# Mutating a minibinder against a HAD hydrolase

The target is a family IA, variant 3 HAD hydrolase from Fannyhessea vaginae, possibly one domain of the full protein.

Target sequence: MIKVDNTYNDRPVSQPQTSENLASALGSFDAVIFDFDGTLADTSEQIISVARQVLSRFGLSRERFVDIPQLIGPPFPQAFELVFGYSSEQAQEITKQYRAIYSKLGRDAWPLFEGIDSMLHELKAAGKKLGVASSKRDHLLRRALEENEVEQVFDVILGKQDDSCEPKSQTLQNVINKLGIDASRCVMVGDRLYDVEAARACGIASIGVYYGKTAPCGELEQAGATFIVHSVEELKHALLS

Starting minibinder, 71 residues in three helices: SEEEAAELAAFLDRLLERSLEVAEERGFSLAELFRIPDSVFEELEERGGSGPEAYEEAEEEFERRLEALSN

Predicted complex (target, then binder):
Amino acid sequence: MIKVDNTYNDRPVSQPQTSENLASALGSFDAVIFDFDGTLADTSEQIISVARQVLSRFGLSRERFVDIPQLIGPPFPQAFELVFGYSSEQAQEITKQYRAIYSKLGRDAWPLFEGIDSMLHELKAAGKKLGVASSKRDHLLRRALEENEVEQVFDVILGKQDDSCEPKSQTLQNVINKLGIDASRCVMVGDRLYDVEAARACGIASIGVYYGKTAPCGELEQAGATFIVHSVEELKHALLS
Amino acid sequence: SEEEAAELAAFLDRLLERSLEVAEERGFSLAELFRIPDSVFEELEERGGSGPEAYEEAEEEFERRLEALSN
């Protein structure tokens, strides 16, 4: 058995790939692993609304509301410490109140981006193994995938099991291990630098997506994404070519 | 200021509480309703509105939009 080289985790990639180069490179992958919020699902408005509601109770000034979208990507409660400097105790209480409201949003809380449903089914029909690695709590992630009627297309689904500081790279590594596919044949698809960093730590390639509009301009390039796409159609074309 | 933040928090809480009541009473999910208080707040922000009088006007508009909903 031949182990695949881990060169992807050390690549300094700052340039967008052309569509032809992307399609050529991506045709070699057997497993595709996705983040959820901002990657599969258009959830930013709901996350921002609920966070604004709760953070106003904790004295967040209106000048800082522009920073609320930065909460999309890192896990709770740590995101509130990271973005806004709340104490650990405050971040835990904010998270509790956030989840109390978020859990009441109902089935329309996590609509997939247009084209994602068809892409997932086409990837499965092409024989790809599919995974989800998310900082979202596991029960919410599974509920969101079930309500969108796409849970069954994924071979492995892992969200956060608790509120520990366990990094996204550990979640991603666990998905890779459960899929049983060599790292060189895996790609992580995500919308924030945290996804790119997790992929590098696990020695797999990454596709940074901008169509979710969660990352600031240039963030994914600076984090060293292996490939970048700007639409679901680009993503689908690259993964199926 | 602390007072301005508390006024804003109270305003947003009133919109949330009312949205929860309507969702339960009329069978909507909160996600279905979120567009209404969110759009009211965004429009208030665009006009630079703040303080109790502006919030009261925004709440009246919010209620008008809630009343316009059909089941």

The site is mostly helical. It combines the target's nonpolar V50, F65, I101 and L105 with polar S49, Q53 and S56 and charged E45, R52, R57, R62, K104 and D108.

All structures and binding outcomes here are computed, not measured. Every mutation is in the binder, and each mutant is built on and compared with the reference, the best design so far.

## Mutant 1: E45D and S70D

What would you expect E45D with S70D to do to binding, if anything?

Result: They probably strengthen it, and both enter the reference.

Binder D45, in helix 2, keeps the salt bridge to target R62 with a shorter side chain. Position 70, in helix 3, has no steady target contact before or after. The contacts do not explain the gain.

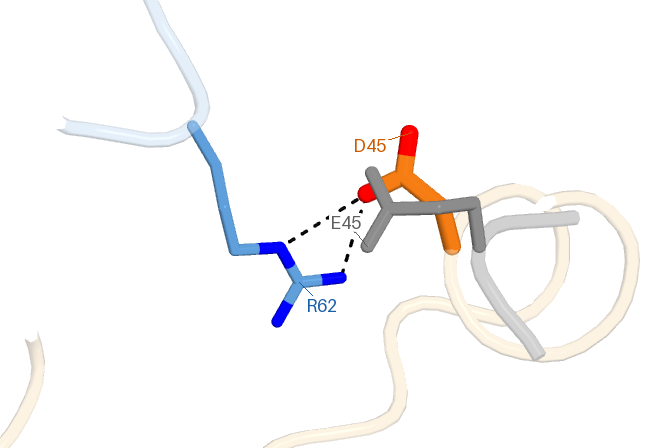
E45D beside target R62; in all close-ups the old side chain is gray, the new one orange and target residues blue. Only one of the repeated predictions is pictured each time, with dashes for its possible hydrogen bonds; only those that persist from model to model count as bonds in the text.

## Mutant 2: L30V and F41M

What happens to binding if we go with L30V and F41M?

Result: Predicted binding gets much weaker, so the reference stays.

In helix 2, binder L30 lies against target K104 and L105, while the shorter valine reaches only L105. Binder F41 rests on target R52 and F65, but methionine trades both for R62. Either the lost reach or the lost ring could be responsible.

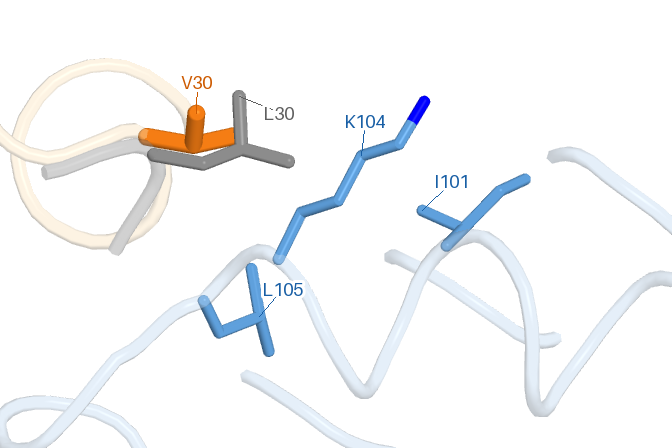
L30V with target I101, K104 and L105.

## Mutant 3: F41Y

After the F41Y mutation, does binding go down?

Result: Yes, it is predicted to go down, and F41 is kept.

Tyrosine still meets target R52 and F65, so no lost contact explains the drop. Its added hydroxyl may be awkward to accommodate, or costly to strip of water, where a plain ring fits.

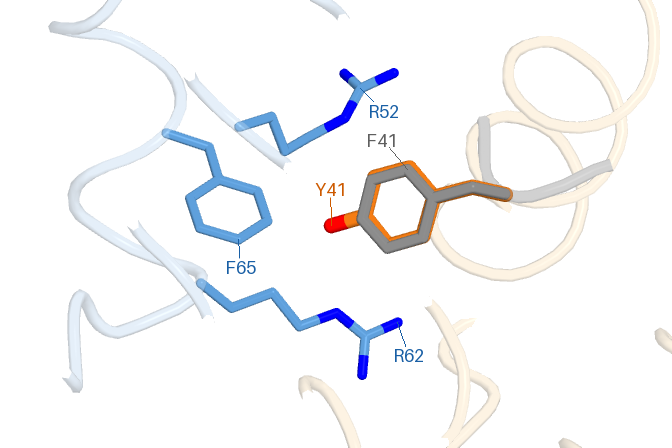
F41Y with target R52, R62 and F65.

## Mutant 4: P37Q

What is the expected binding outcome of P37Q?

Result: Binding is likely improved, and Q37 joins the reference.

Binder P37 has no steady target contact, and glutamine only grazes target Q53. Nearby, binder F34 gains target I101 and binder E42 forms a salt bridge with target R52. Binder A31 loses its contacts with target L105, while binder E32 no longer sits near the like charge of target D108. Proline lacks a backbone NH and strains helices, so removing it may let helix 2 settle better.

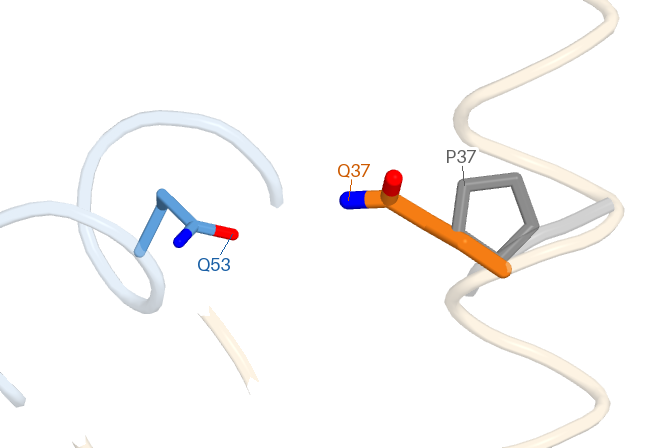
P37Q near target Q53.

## Mutant 5: A9P and R35A

Does the A9P, R35A mutant retain, exceed or fall short of the reference's binding?

Result: It is predicted to fall short, and is set aside.

Proline at binder position 9 keeps alanine's contact with target S56 and adds R57, but may distort helix 1. In helix 2, R35A removes both packing and a salt bridge with target E45. Either cost could explain the decline.

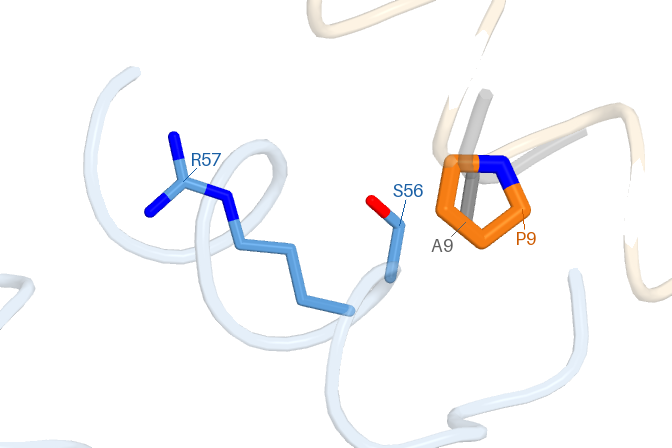
A9P with target S56 and R57.

## Mutant 6: E42Q

Would you expect E42Q to destabilise the complex?

Result: No, stability likely stays about the same, and E42 remains.

Neutral glutamine gives up the salt bridge to target R52. Meanwhile binder A31 gains target Q46 and A109, and binder R35 hydrogen-bonds to the backbone of target D108. The bridge seems dispensable, though these gains may mask its loss.

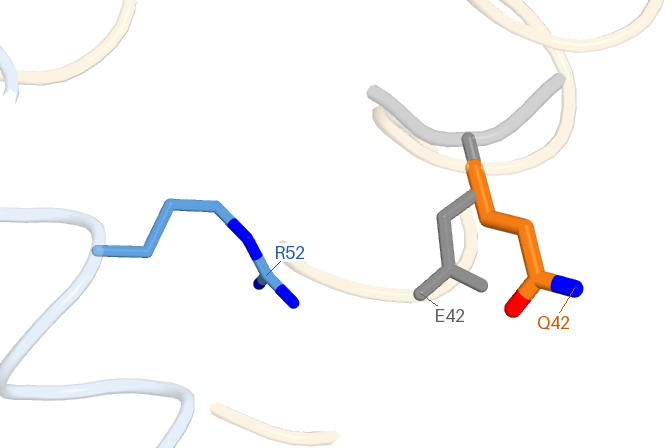
E42Q near target R52.

## Mutant 7: L30E and F34L

What would you expect L30E with F34L to do to binding?

Result: They probably weaken it greatly, and neither is kept.

Glutamate at binder position 30 touches target L105 but loses K104, despite their opposite charges. Binder F34, also in helix 2, covers target V50, I101 and L105, whereas leucine meets only S49 and L105. Both mutations plausibly leave this nonpolar patch less well covered.

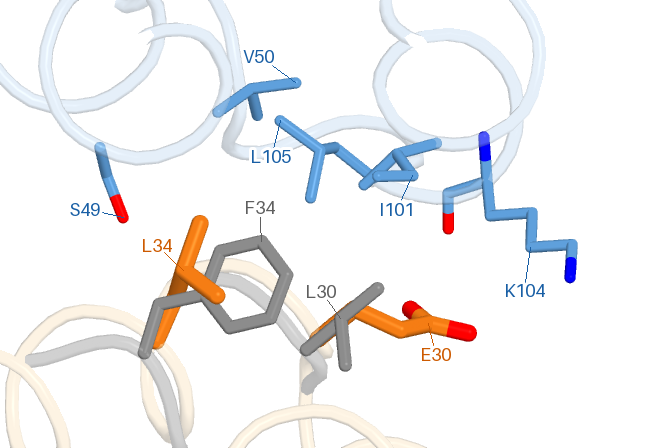
F34L and L30E with target S49, V50, I101, K104 and L105.

## Mutant 8: L12I and F34W

What happens to binding with L12I and F34W?

Result: Modelled binding gets far weaker, leaving the reference unchanged.

In helix 1, binder L12 hydrogen-bonds to target Q53 through its backbone; isoleucine instead packs against Q53 and F65. Binder W34 keeps phenylalanine's partners and adds target S49. However, binder D13 loses its hydrogen bond to Q53, and binder F41 and E42 lose target R52. The larger ring or the beta-branched isoleucine may unseat these other contacts.

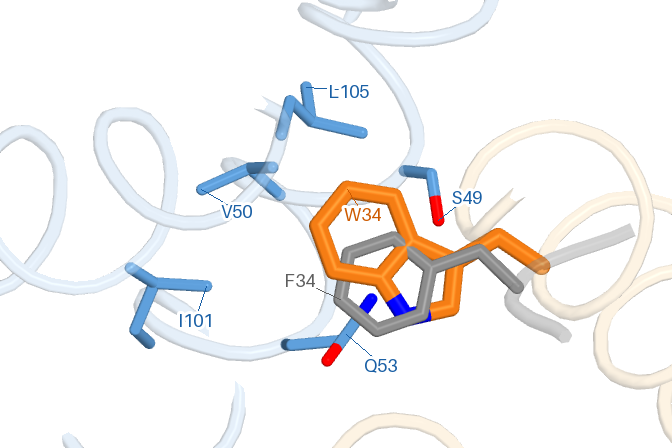
F34W with target S49, V50, Q53, I101 and L105.

## Mutant 9: L20W and D38G

With L20W and D38G, does binding go down?

Result: Yes, it drops sharply in the prediction, and both are discarded.

Binder position 20, in helix 1, only brushes target K104 as either leucine or tryptophan. Binder D38 hydrogen-bonds to target S49 and forms a salt bridge with R52; glycine does neither and can loosen helix 2. D38G is the likelier cause, although it is not tested alone.

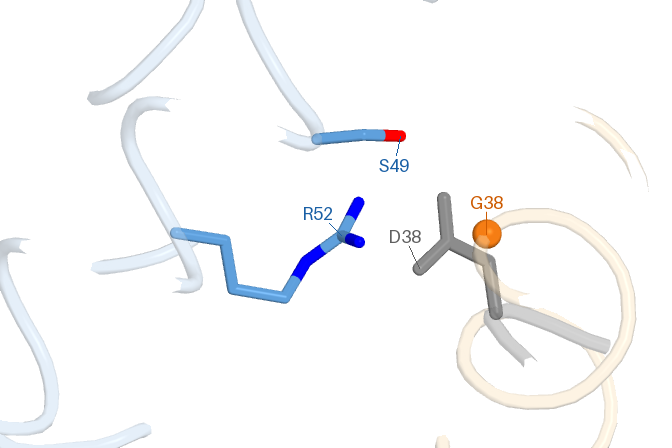
D38G with target S49 and R52.

## Mutant 10: D45E and D70S

What binding outcome is expected from D45E and D70S?

Result: Binding is likely comparable to the reference, which keeps both aspartates.

Binder E45 retains the salt bridge to target R62 and also packs against it, while position 70 still has no steady contact. Binder Y55 gains a hydrogen bond to R62, and binder E42 loses target R52. This reverses mutant 1 at no clear cost, so that earlier gain may be fragile or depend on the surrounding sequence.

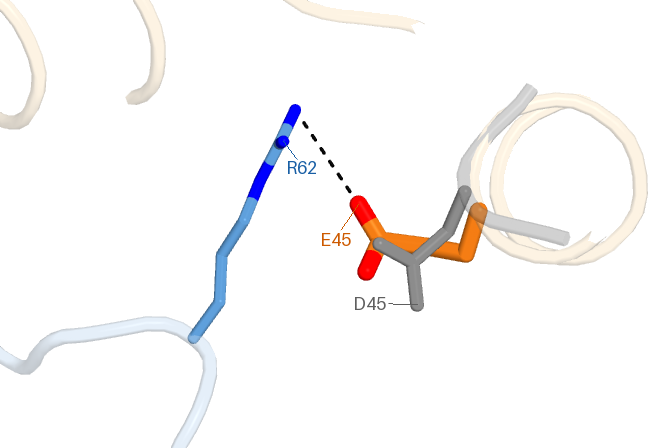
D45E beside target R62.

## Mutant 11: D13E and L20M

Does the D13E, L20M mutant retain, exceed or fall short of the reference's binding?

Result: It is predicted to exceed it, and becomes the reference.

In helix 1, binder E13 preserves aspartate's hydrogen bond to target Q53 and salt bridge to R57, with less packing on R57. Flexible M20 now rests against target K104, which leucine only brushed. Binder L16 loses target I101, while binder A31 and R35 gain the same contacts as in mutant 6. Since those brought no net benefit there, the K104 packing is a plausible contributor.

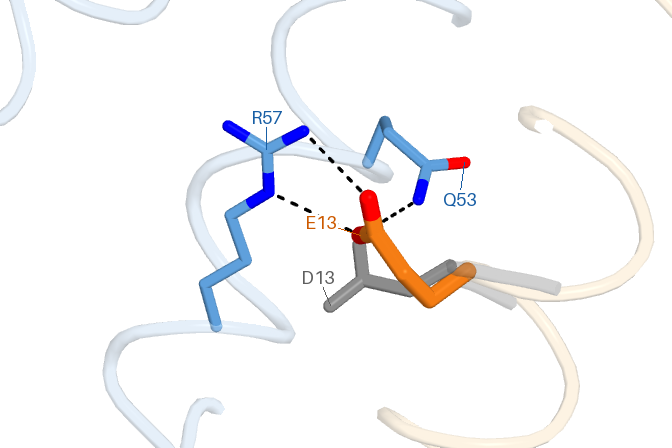
D13E with target Q53 and R57.

## Mutant 12: L16R

Would you expect L16R to destabilise the complex?

Result: Yes, the complex is likely destabilised, so L16 stays.

Binder L16 lies against target Q53. Arginine keeps that contact and reaches I101, but brings a positive charge close to target R57. Binder L12 and E13 both lose their hydrogen bonds to Q53. Repulsion and those losses probably outweigh the extra packing.

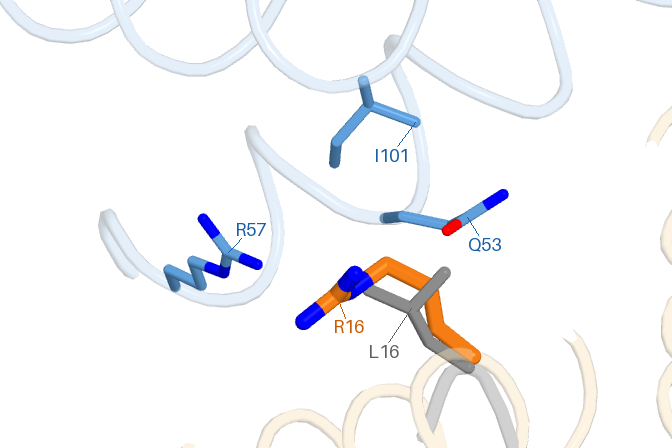
L16R with target Q53, R57 and I101.

## Mutant 13: E13D and Q37A

What would you expect E13D with Q37A to do to binding?

Result: Probably very little, and the reference stands.

Binder D13 still engages target Q53 and R57, and binder L16 regains target I101. Alanine at 37 drops glutamine's faint touch on Q53. Unless the two mutations offset each other, either acid serves at 13, and mutant 4 owes more to losing proline than to gaining glutamine.

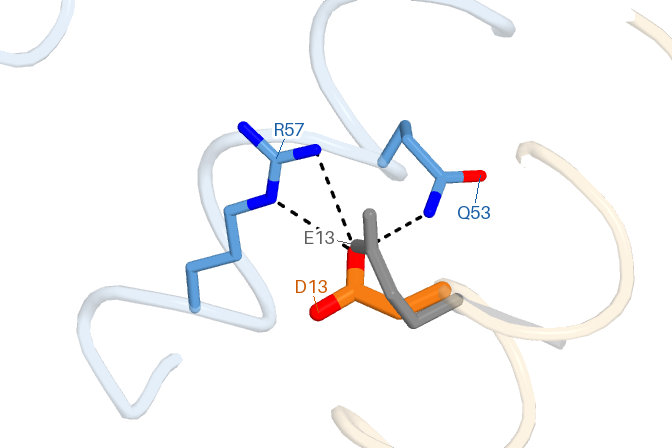
E13D with target Q53 and R57.

## Mutant 14: A31Q and D38Q

What happens to binding if we choose A31Q and D38Q?

Result: Predicted binding weakens greatly, and neither is carried forward.

Binder A31 nestles against target Q46, D108 and A109. The longer glutamine instead hydrogen-bonds to target D42 and touches P111. Binder Q38 hydrogen-bonds to target R52, but lacks aspartate's salt bridge and its bond to S49. The whole binder shifts, and helix 1 loses its hydrogen bonds to target Q53. Crowding at 31, lost charge at 38, or both may drive the move.

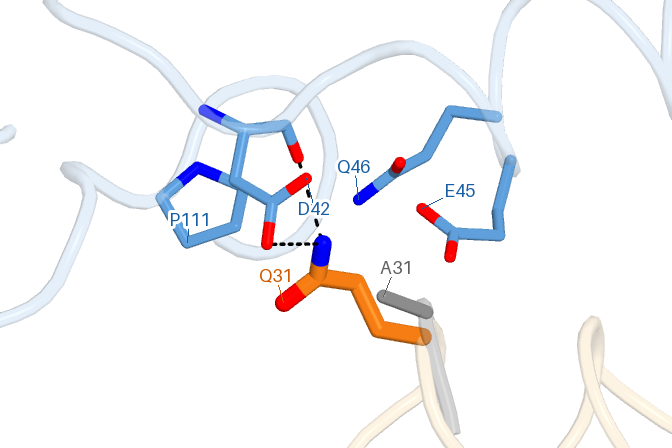
A31Q with target D42, E45, Q46 and P111, the old binder laid onto the new pose.

## Mutant 15: Y55M

After Y55M, does binding go down?

Result: No, it is predicted to stay about level, and Y55 is retained.

Binder Y55, in helix 3, only skims target R62, and methionine makes no steady contact. There seems to be little to lose at this edge of the interface.

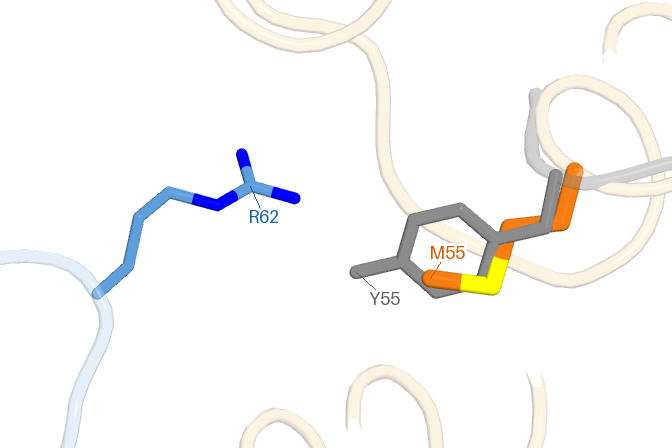
Y55M near target R62.

## Mutant 16: L8W and A31T

What is the expected binding outcome of L8W and A31T?

Result: Binding is likely comparable to the reference, which is not replaced.

In helix 1, binder W8 keeps leucine's packing on target R62 and F65 and adds a hydrogen bond to S56. Binder T31 keeps alanine's packing partners, exchanging a backbone hydrogen bond to target Q46 for a bond to D108. Binder Q37 gains a hydrogen bond to target Q53, but binder L30 loses target K104 and binder E42 loses R52. Gains and losses may cancel.

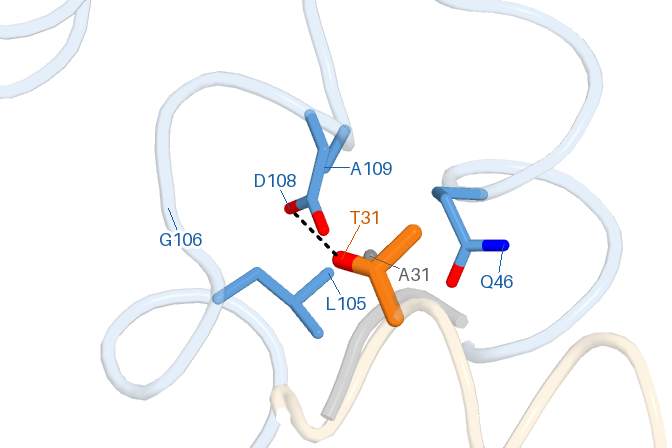
A31T with target Q46, L105, G106, D108 and A109.

## The final design

The best design is mutant 11, carrying D13E, L20M, P37Q, E45D and S70D. Its predicted binding is far better than the start's, and its interface is modelled with confidence.

Final sequence: SEEEAAELAAFLERLLERSMEVAEERGFSLAELFRIQDSVFEELDERGGSGPEAYEEAEEEFERRLEALDN

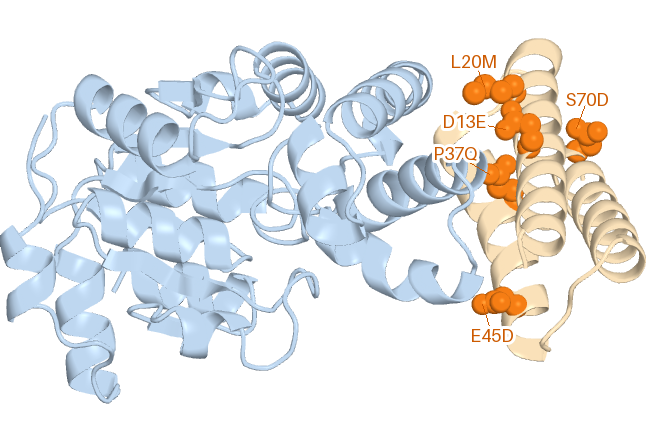
The final complex, with the target pale blue, the binder pale orange and side chains that differ from the start as orange spheres.

## What this target wants

The predictions favor nonpolar packing flanked by complementary charges, carried by binder helices 1 and 2. Binder F41 suits target R52 and F65, and even tyrosine does worse there. Binder L30 and F34 cover the patch around target V50, I101, K104 and L105, with M20 also reaching K104. Every replacement at 30 or 34 fares badly, though always alongside another mutation.

Acids are favored opposite the target's arginines: aspartate or glutamate at binder 13 for R57 and at 45 for R62, and aspartate at 38 for R52 and S49. Binder R35 complements target E45. Leucines at binder 12 and 16 go with intact hydrogen bonds to target Q53, and position 31 appears to suit a small residue such as alanine or threonine. Positions 8, 42, 55 and 70 look more tolerant.

The predictions argue against proline at 37 and a positive charge at 16. With less certainty, they also disfavor proline at 9, resizing the side chain at 34 and removing the acid at 38.